# Tuning a minibinder against a cobalamin-binding protein

A tryptophan, the largest of the side chains, sits in a loop of our target, a bacterial cobalamin-binding protein. Nearby loops and helices add nonpolar groups and many charges, and facing them is a helical minibinder of 94 residues. Structures and outcomes here are computed, not measured: every verdict on binding comes from scoring a predicted interface.

The target: MIDDLGAEVPVTRPVQRVVSLVPSITEAIAKTCPQTLVGCTDYCIRPADLEVVVGQPVARVRGTKNPDRRAIVGLHPDLVVANQEENRKHDVILLRQAGVPVWVTRIDTVDEAVFSLTRLFEEGFGVRCPQWLEEADRQWREPWCGEVLSAVTAVWRDPWICVGPDTYIADVLRHVGVQPIDLPGGARYPHAALDDLVAARPDRVILPDEPYQFGPDDAGAFPDLDVRLVDGQKLAWYGPSMVGARQYLSSALR

The starting design: GKMTWKEFKFKYGIDEQLAEAEKLREALKEEGFDFSEDDAEVIYEILFTNEELDKMDEEEIIDYIQEDLAGVIDMDDDEEFARLVNVLYKYRER

The two are predicted to dock like this:
């Protein structure tokens, strides 16, 4: 089997012991194949009652950028699931050197989220595409055809760091008719001076509650602009939370 | 969200990390090691993305570099590998 980066993944079916290194994919596995999940990271906070939902202990293997590789190997996983943006390349290499099958996802658009997760379940796990993923596909498949609004989306303050055009978040926004303004440098998450953000006169300033916990006080940085505080999971997570998120974001941002 | 600034930089600082990895690649070439861009990115990760290294002494850092580097870089010459480890330690400390 071939993952999203073109690597061969020697999966032995049926998959019985999975470690997920990606919070949104942990949520997806818990909803789809709960019996397989034996490990996840400290950032896999959803569902909140994970061990109850999946029906067995789930080991925590530290963070996405500092996984406990020895603990992962000791769990004897049939499959480890990672993401190109979320996880370090050398951790993937070292896990594979230890004989662990690692499936790396690459998700930079909504279409890629649906396609990659469908492949992960059908080809990786050997199970049918789950109903929640078919519903997400149905809700997200039509491109936006209406008026397009410009926006700045921040992910950090002090320094101000924003969402660039080639990110999953940017593609989610395009599906609700919101186009990120073009910030110089071509970065995926550009730094920006506050004065430059204000001078760009976006139709919207979008402040999600993660990764930085923006709140109503932060709207004061943009007194003459239309600031929208939003649920960060609905903006950034590719998994079961995609269901209903398009309608939520359209309502919140338009 | 309860991400710290350090955790944020690891996830969202990819463009800065790629630029720094290219600087590392050029510095290694000056020392006689001609690595690809992908290899330089991996080496950069070993040197600069583990926060626990900030709490380690010289011997511990060198051991960490040697252990992880041996799994990701295929080098047949043990003496050149040892030299690379020392070059990388010094680069990190500059």
């Amino acid at each position: 089997m071939i993952d999203d980066l073109g690597a061969e993944v020697p999966v032995t079916r049926p998959v019985q012991r999975v470690v997920s290194l990606v919070p949104s994919i942990t949520e997806a596995i818990a909803k789809t194949c709960p019996q397989t999940l034996v490990g996840c990271t400290d950032y896999c906070i959803r569902p909140a009652d994970l061990e109850v939902v999946v029906g067995q202990p789930v080991a925590r293997v530290r963070g996405t950028k500092n996984p406990d590789r020895r603990a992962i190997v000791g769990l004897h996983p049939d499959l480890v699931v990672a993401n190109q943006e979320e996880n370090r390349k050398h951790d993937v290499i070292l896990l594979r050197q230890a004989g662990v099958p690692v499936w790396v996802t690459r998700i930079d658009t909504v279409d890629e989220a649906v396609f990659s997760l469908t492949r992960l379940f059908e080809e990786g796990f050997g199970v049918r595409c789950p109903q929640w993923l078919e519903e997400a596909d149905r809700q997200w498949r039509e491109p936006w055809c209406g008026e397009v609004l410009s926006a700045v989306t921040a992910v950090w303050r002090d320094p101000w760091i924003c969402v660039g055009p080639d990110t999953y978040i940017a593609d989610v926004l395009r599906h609700v008719g919101v186009q990120p303004i073009d910030l110089p440098g071509g970065a995926r998450y550009p730094h920006a001076a506050l004065d430059d953000l204000v001078a760009a006169r976006p139709d919207r300033v979008i402040l999600p509650d993660e990764p930085y916990q923006f709140g109503p006080d932060d709207a004061g940085a943009f007194p003459d602009l239309d600031v929208r505080l939003v649920d960060g999971q609905k903006l950034a997570w590719y998994g079961p939370s995609m269901v209903g998120a398009r309608q939520y974001l359209s309502s919140a941002l338009r | 969200g309860k991400m710290t600034w350090k955790e944020f930089k690891f996830k969202y600082g990819i463009d800065e990390q790629l630029a720094e990895a290219e600087k590392l690649r050029e510095a290694l070439k000056e020392e006689g090691f001609d690595f690809s861009e992908d290899d330089a990115e991996v080496i950069y990760e070993i040197l600069f993305t583990n926060e626990e290294l900030d709490k380690m002494d010289e011997e511990e850092i060198i051991d960490y570099i040697q252990e992880d580097l041996a799994g990701v870089i295929d080098m047949d010459d043990d003496e050149e590998f040892a030299r690379l480890v020392n070059v990388l330690y010094k680069y990190r400390e500059r």

The binder's first helix lies against the target's Trp156, Pro211 and Glu86. Its third helix meets target residues Arg88 to Ile93, and its fifth reaches Arg69, Leu94 and Gln97. Each trial mutates the running best, initially the starting design.

## F10M/Y12K/E45A

What happens with F10M/Y12K/E45A? The variant is a far poorer predicted binder, with no reliable placement on the target. In the starting design, Phe10 rests on the target's Lys65 and Tyr12 on its Tyr189 and Pro211. Glu45, in the third helix, hydrogen-bonds to target His90 and the backbone of Lys89 and His90, which alanine's side chain cannot do. Any of the three mutations could be responsible.

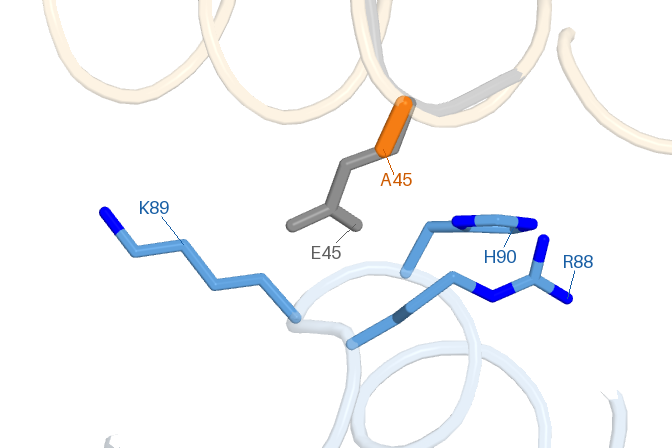
E45A laid onto the earlier pose, with the old side chain gray, the new one orange and target Arg88, Lys89 and His90 blue. The close-ups each come from a single predicted structure, whose polar contacts are dashed; a bond that most other predictions lack is treated as absent in the text.

## F8A/F10Y/K11R

How does the first helix take F8A/F10Y/K11R? It yields a comparable predicted binder, and the running best stays. Phe8 touches the target's Val155, Trp156, Ile161 and Pro211, whereas Ala8 reaches only Trp156. Tyr10 still meets target Lys65, Arg11 preserves the salt bridge to Glu86, and binder Tyr12 picks up Val155, perhaps offsetting the lost ring.

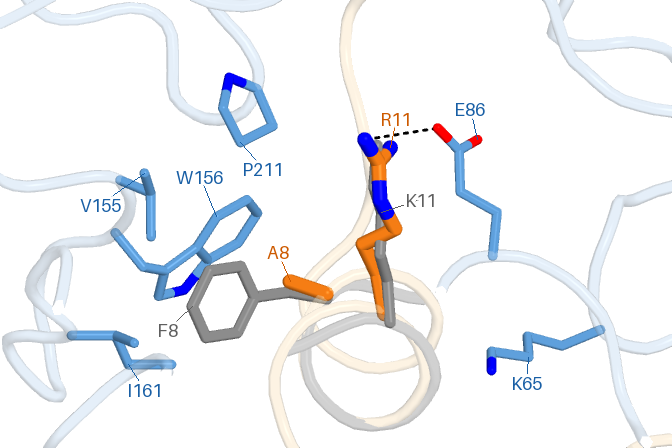
K11R and F8A near target Glu86, Val155, Trp156, Ile161 and Pro211.

## F10E/E45Q/V72D

What does F10E/E45Q/V72D do? It makes a much poorer predicted binder that cannot be placed with confidence. The binder gives up a ring at 10 and a charge at 45. In the fifth helix, a carboxylate replaces Val72, which had nestled against the target's His90, Ile93 and Leu94. Each change is plausibly costly, but this trial cannot separate them.

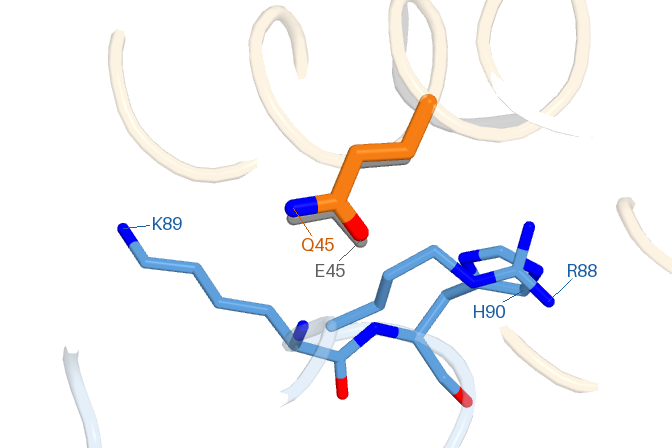
E45Q laid onto the earlier pose, beside target Arg88, Lys89 and His90.

## D74P

Does D74P, in a binder loop, matter? The result is neither a better nor a poorer predicted binder, and is set aside. Neither residue makes lasting contact with the target, and the loop apparently accommodates proline's rigidity.

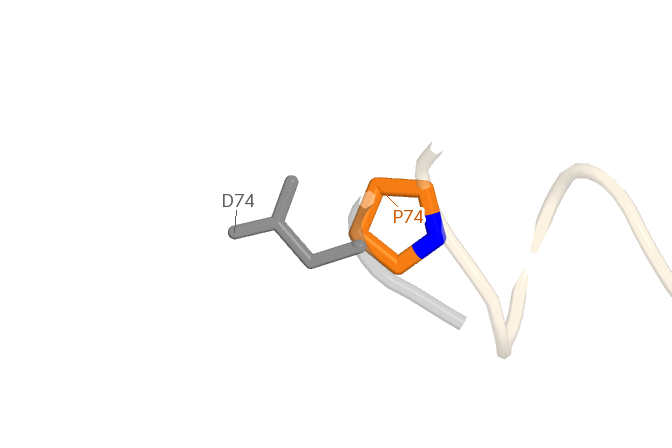
D74P, with no target residue close enough to draw.

## Y12D

What about Y12D alone? This is a far poorer predicted binder, and no dependable pose emerges. The binder's Tyr12 offers a broad ring to the target's Tyr189 and Pro211. A short, charged aspartate probably cannot cover those surfaces and is costly to shield from water.

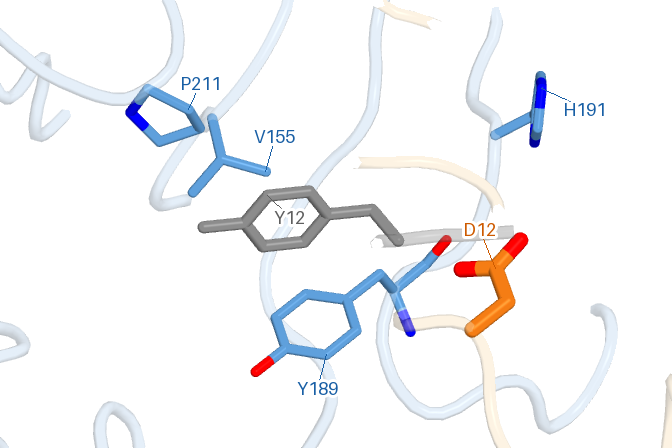
Y12D among target Val155, Tyr189, His191 and Pro211.

## F8Y/K11A/Y12Q

How does F8Y/K11A/Y12Q fare? It gives a much poorer predicted binder, without a settled pose. The mutations add a hydroxyl at the nonpolar patch around target Trp156, remove the charge that pairs with target Glu86, and take the ring from binder position 12. That last change echoes Y12D, though it is not isolated here.

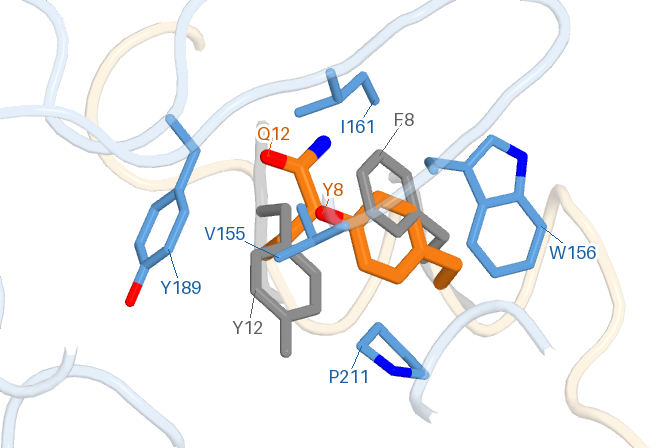
F8Y and Y12Q near target Val155, Trp156, Ile161, Tyr189 and Pro211.

## D68E

Does lengthening a fifth-helix acid with D68E change anything? The variant is an equally good predicted binder, so the running best stands. Glu68 keeps the salt bridge to the target's Arg69 and the hydrogen bond to His90, while losing touch with Leu94. The carboxylate seems to matter more than its reach.

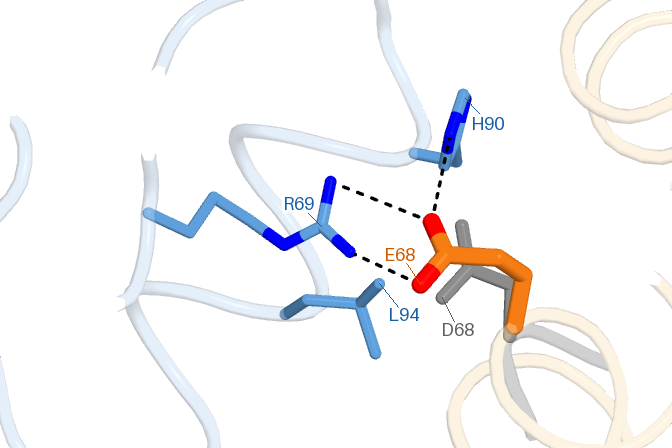
D68E beside target Arg69, His90 and Leu94.

## F10P/K11I/D15Y

What comes of F10P/K11I/D15Y? A poorer predicted binder, whose position on the target is uncertain. Proline may distort the binder's first helix, and isoleucine cannot form a salt bridge with target Glu86. Tyrosine replaces Asp15, which hydrogen-bonds from the second helix to the backbone of target Arg188. The blame cannot be apportioned.

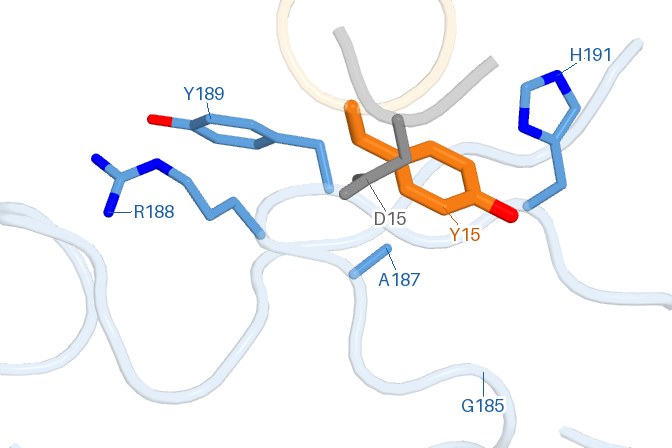
D15Y near target Ala187, Arg188, Tyr189 and His191.

## W5Y

What if W5Y swaps one first-helix aromatic for another? The design becomes a better predicted binder and the new running best. Tyr5 holds on to the target's Trp156 and Pro159 but lets go of Ile161. Far away, binder Glu67 gains a salt bridge to target Arg70. The smaller ring may let the whole binder settle differently.

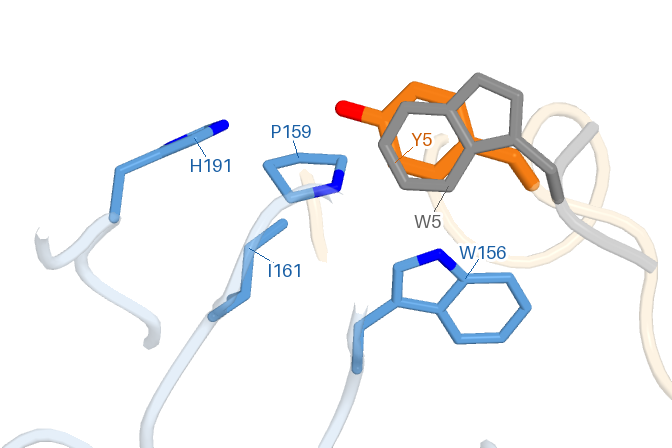
W5Y beside target Trp156, Pro159 and Ile161.

## D15E

With Tyr5 in place, what does D15E bring? It produces a poorer predicted binder. Glu15 retains the hydrogen bond to the backbone of target Arg188, but other binder residues lose partners: Ile14 leaves Arg188, Glu16 loses its hydrogen bond to His191, and Val42 leaves Ile93. In this setting, the extra length may nudge the neighbours out of place.

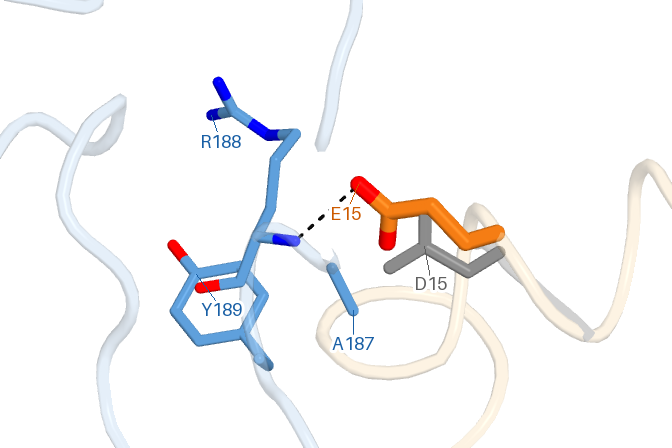
D15E beside target Ala187, Arg188 and Tyr189.

## Q17R

What effect has Q17R, in the second helix? The variant is a better predicted binder, and Arg17 joins Tyr5 in the running best. Neither Gln17 nor Arg17 steadily touches the target, so the benefit looks indirect. Binder Lys11 gains a salt bridge to target Glu85, while Tyr12 reaches the target's Val155 and Ile14 its Tyr189.

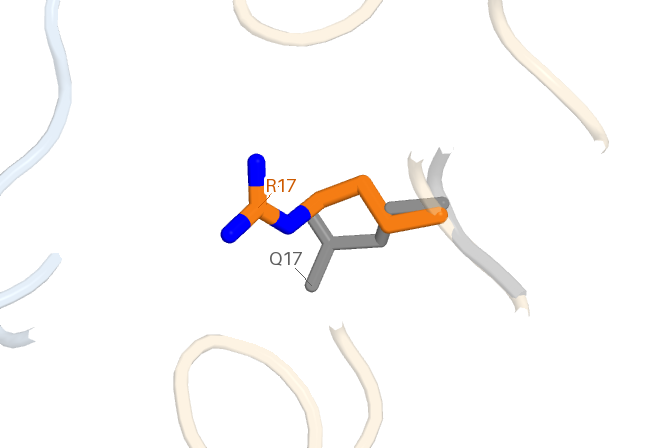
Q17R, with no target residue near enough to show.

## F10E

How does F10E do by itself? It is a poorer predicted binder. In the running best, Phe10 spreads across the target's Lys65, Glu86, Asn87 and Arg88, but Glu10 touches only Lys65. Binder Lys11 also loses target Glu85, and Arg17 comes near the similarly charged Lys65. Despite the basic residues nearby, a ring's breadth seems more useful here than an acid.

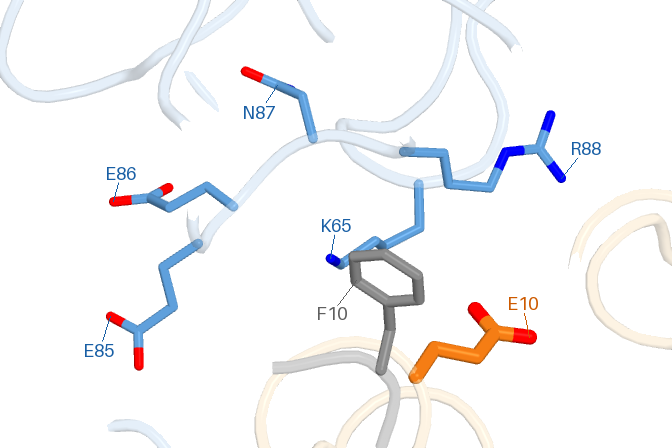
F10E among target Lys65, Glu85, Glu86, Asn87 and Arg88.

## E51A

What follows from E51A, in the fourth helix? A poorer predicted binder results. The binder's Glu51 forms a salt bridge with target Lys65 in the running best, whereas alanine makes no steady contact. Binder Ile14 and Asp15 also lose packing against target Tyr189 and Arg188, respectively, suggesting that the charge pair helps steady the pose.

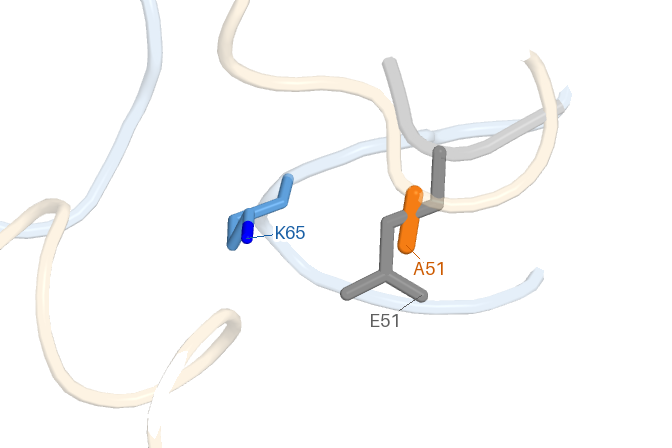
E51A opposite target Lys65.

## D15E/N50D/D57S

What happens when D15E returns as part of D15E/N50D/D57S? The combination is a better predicted binder and becomes the running best. Glu15 keeps the hydrogen bond to target Arg188's backbone but loses one to Tyr189's. In the binder's loops, Asp50 rests against target Asn66 where Asn50 had hydrogen-bonded, and position 57 stays clear of the target. Binder Asp68 gains packing on target His90, while Ile14 loses Arg188 and Tyr189.

These contacts do not readily explain the gain. D15E alone was unfavorable before Arg17 arrived, and no single mutation can take the credit.

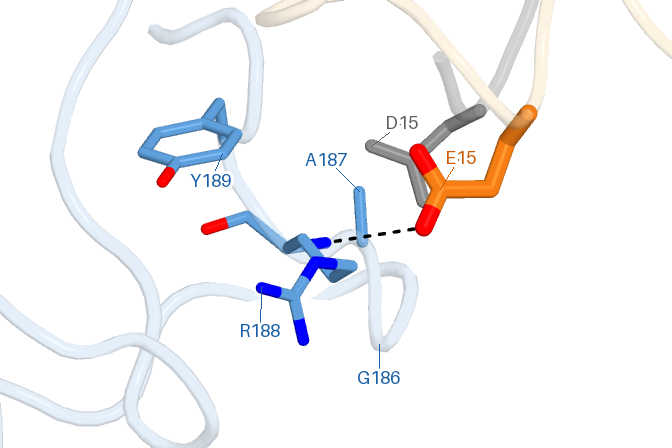
D15E beside target Gly186, Ala187, Arg188 and Tyr189.

## T4V/F8L/V72F

Where does T4V/F8L/V72F lead? To a far poorer predicted binder. Position 4, in a binder loop, only grazes the target either way. Leu8 keeps target Trp156 and Pro211 but loses Val155 and Ile161. Phe72 keeps target Ile93 but loses Leu94, and binder Asp68 stops packing on His90. Since alanine was tolerated at 8 in another combination, crowding at 72 is a reasonable but unproven suspect.

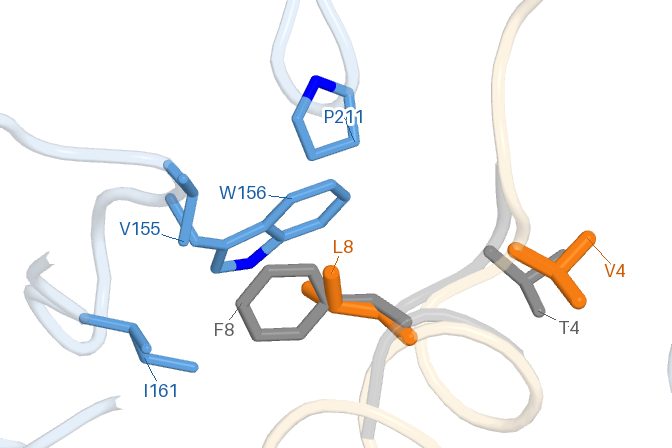
F8L and T4V near target Val155, Trp156, Ile161 and Pro211.

## F10D

How about the shorter acid, F10D? This one is a much poorer predicted binder. Like glutamate, Asp10 touches only target Lys65, giving up Glu86, Asn87 and Arg88. Binder Lys11 again loses target Glu85, and Tyr12 loses Val155. The ring probably supports its neighbours' contacts as well as its own.

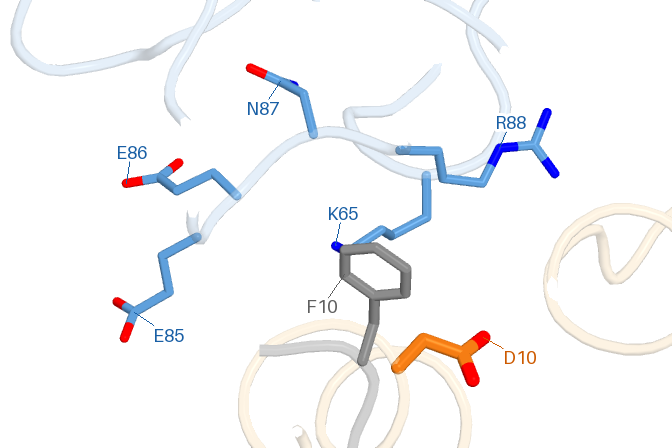
F10D among target Lys65, Glu85, Glu86, Asn87 and Arg88.

## E45Q

What does E45Q do on its own? It leaves a far poorer predicted binder. Gln45 still touches target Arg88 and hydrogen-bonds to the Lys89 backbone, but loses its hold on both the side chain and backbone of His90. The shape hardly changes, so the likely cause is the missing carboxylate, which accepts hydrogen bonds through both oxygens and complements this basic stretch.

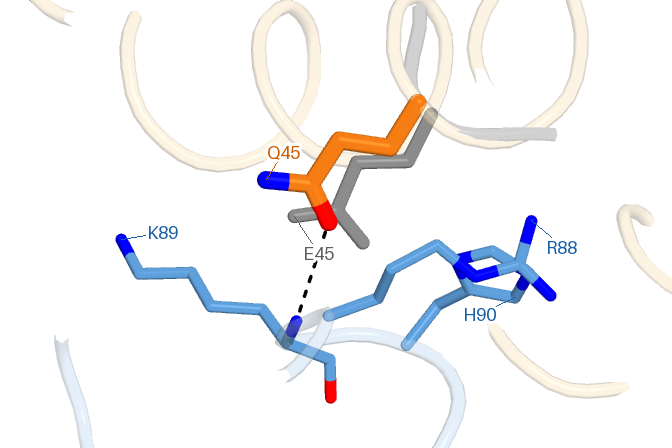
E45Q beside target Arg88, Lys89 and His90.

## What this target wants

The overall best carries W5Y/D15E/Q17R/N50D/D57S. It is a far better predicted binder than the start, with a confidently modelled interface.

Its sequence: GKMTYKEFKFKYGIEERLAEAEKLREALKEEGFDFSEDDAEVIYEILFTDEELDKMSEEEIIDYIQEDLAGVIDMDDDEEFARLVNVLYKYRER

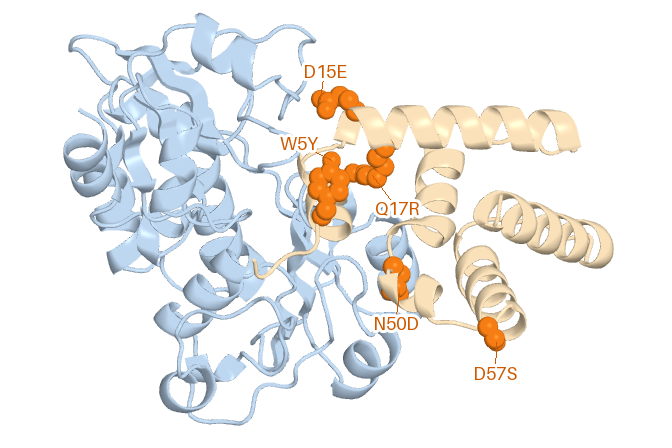
The final complex, target pale blue and binder pale orange, with side chains that differ from the start as orange spheres.

The predictions favor aromatic rings along the binder's first helix: Tyr5 against target Trp156 and Pro159, Phe10 across Lys65 and Glu86 to Arg88, and Tyr12 on Tyr189 and Pro211. Phe8 fills the patch around target Trp156, though its ring appears less essential. A positive charge at binder position 11 suits target Glu85 and Glu86, and Arg17 seems to help indirectly.

Elsewhere they favor binder acids: Glu45 at the target's Lys89 and His90, Glu51 near Lys65, and either acid at 68 for Arg69. The preferred acid at 15, facing target Arg188's backbone, appears to depend on context. Compact Val72 suits target Ile93 and Leu94, although its replacements were tested only in combinations.

The changes to avoid, by these predictions, are an acid at binder position 10, aspartate at 12, and removal of the charge at 45 or 51.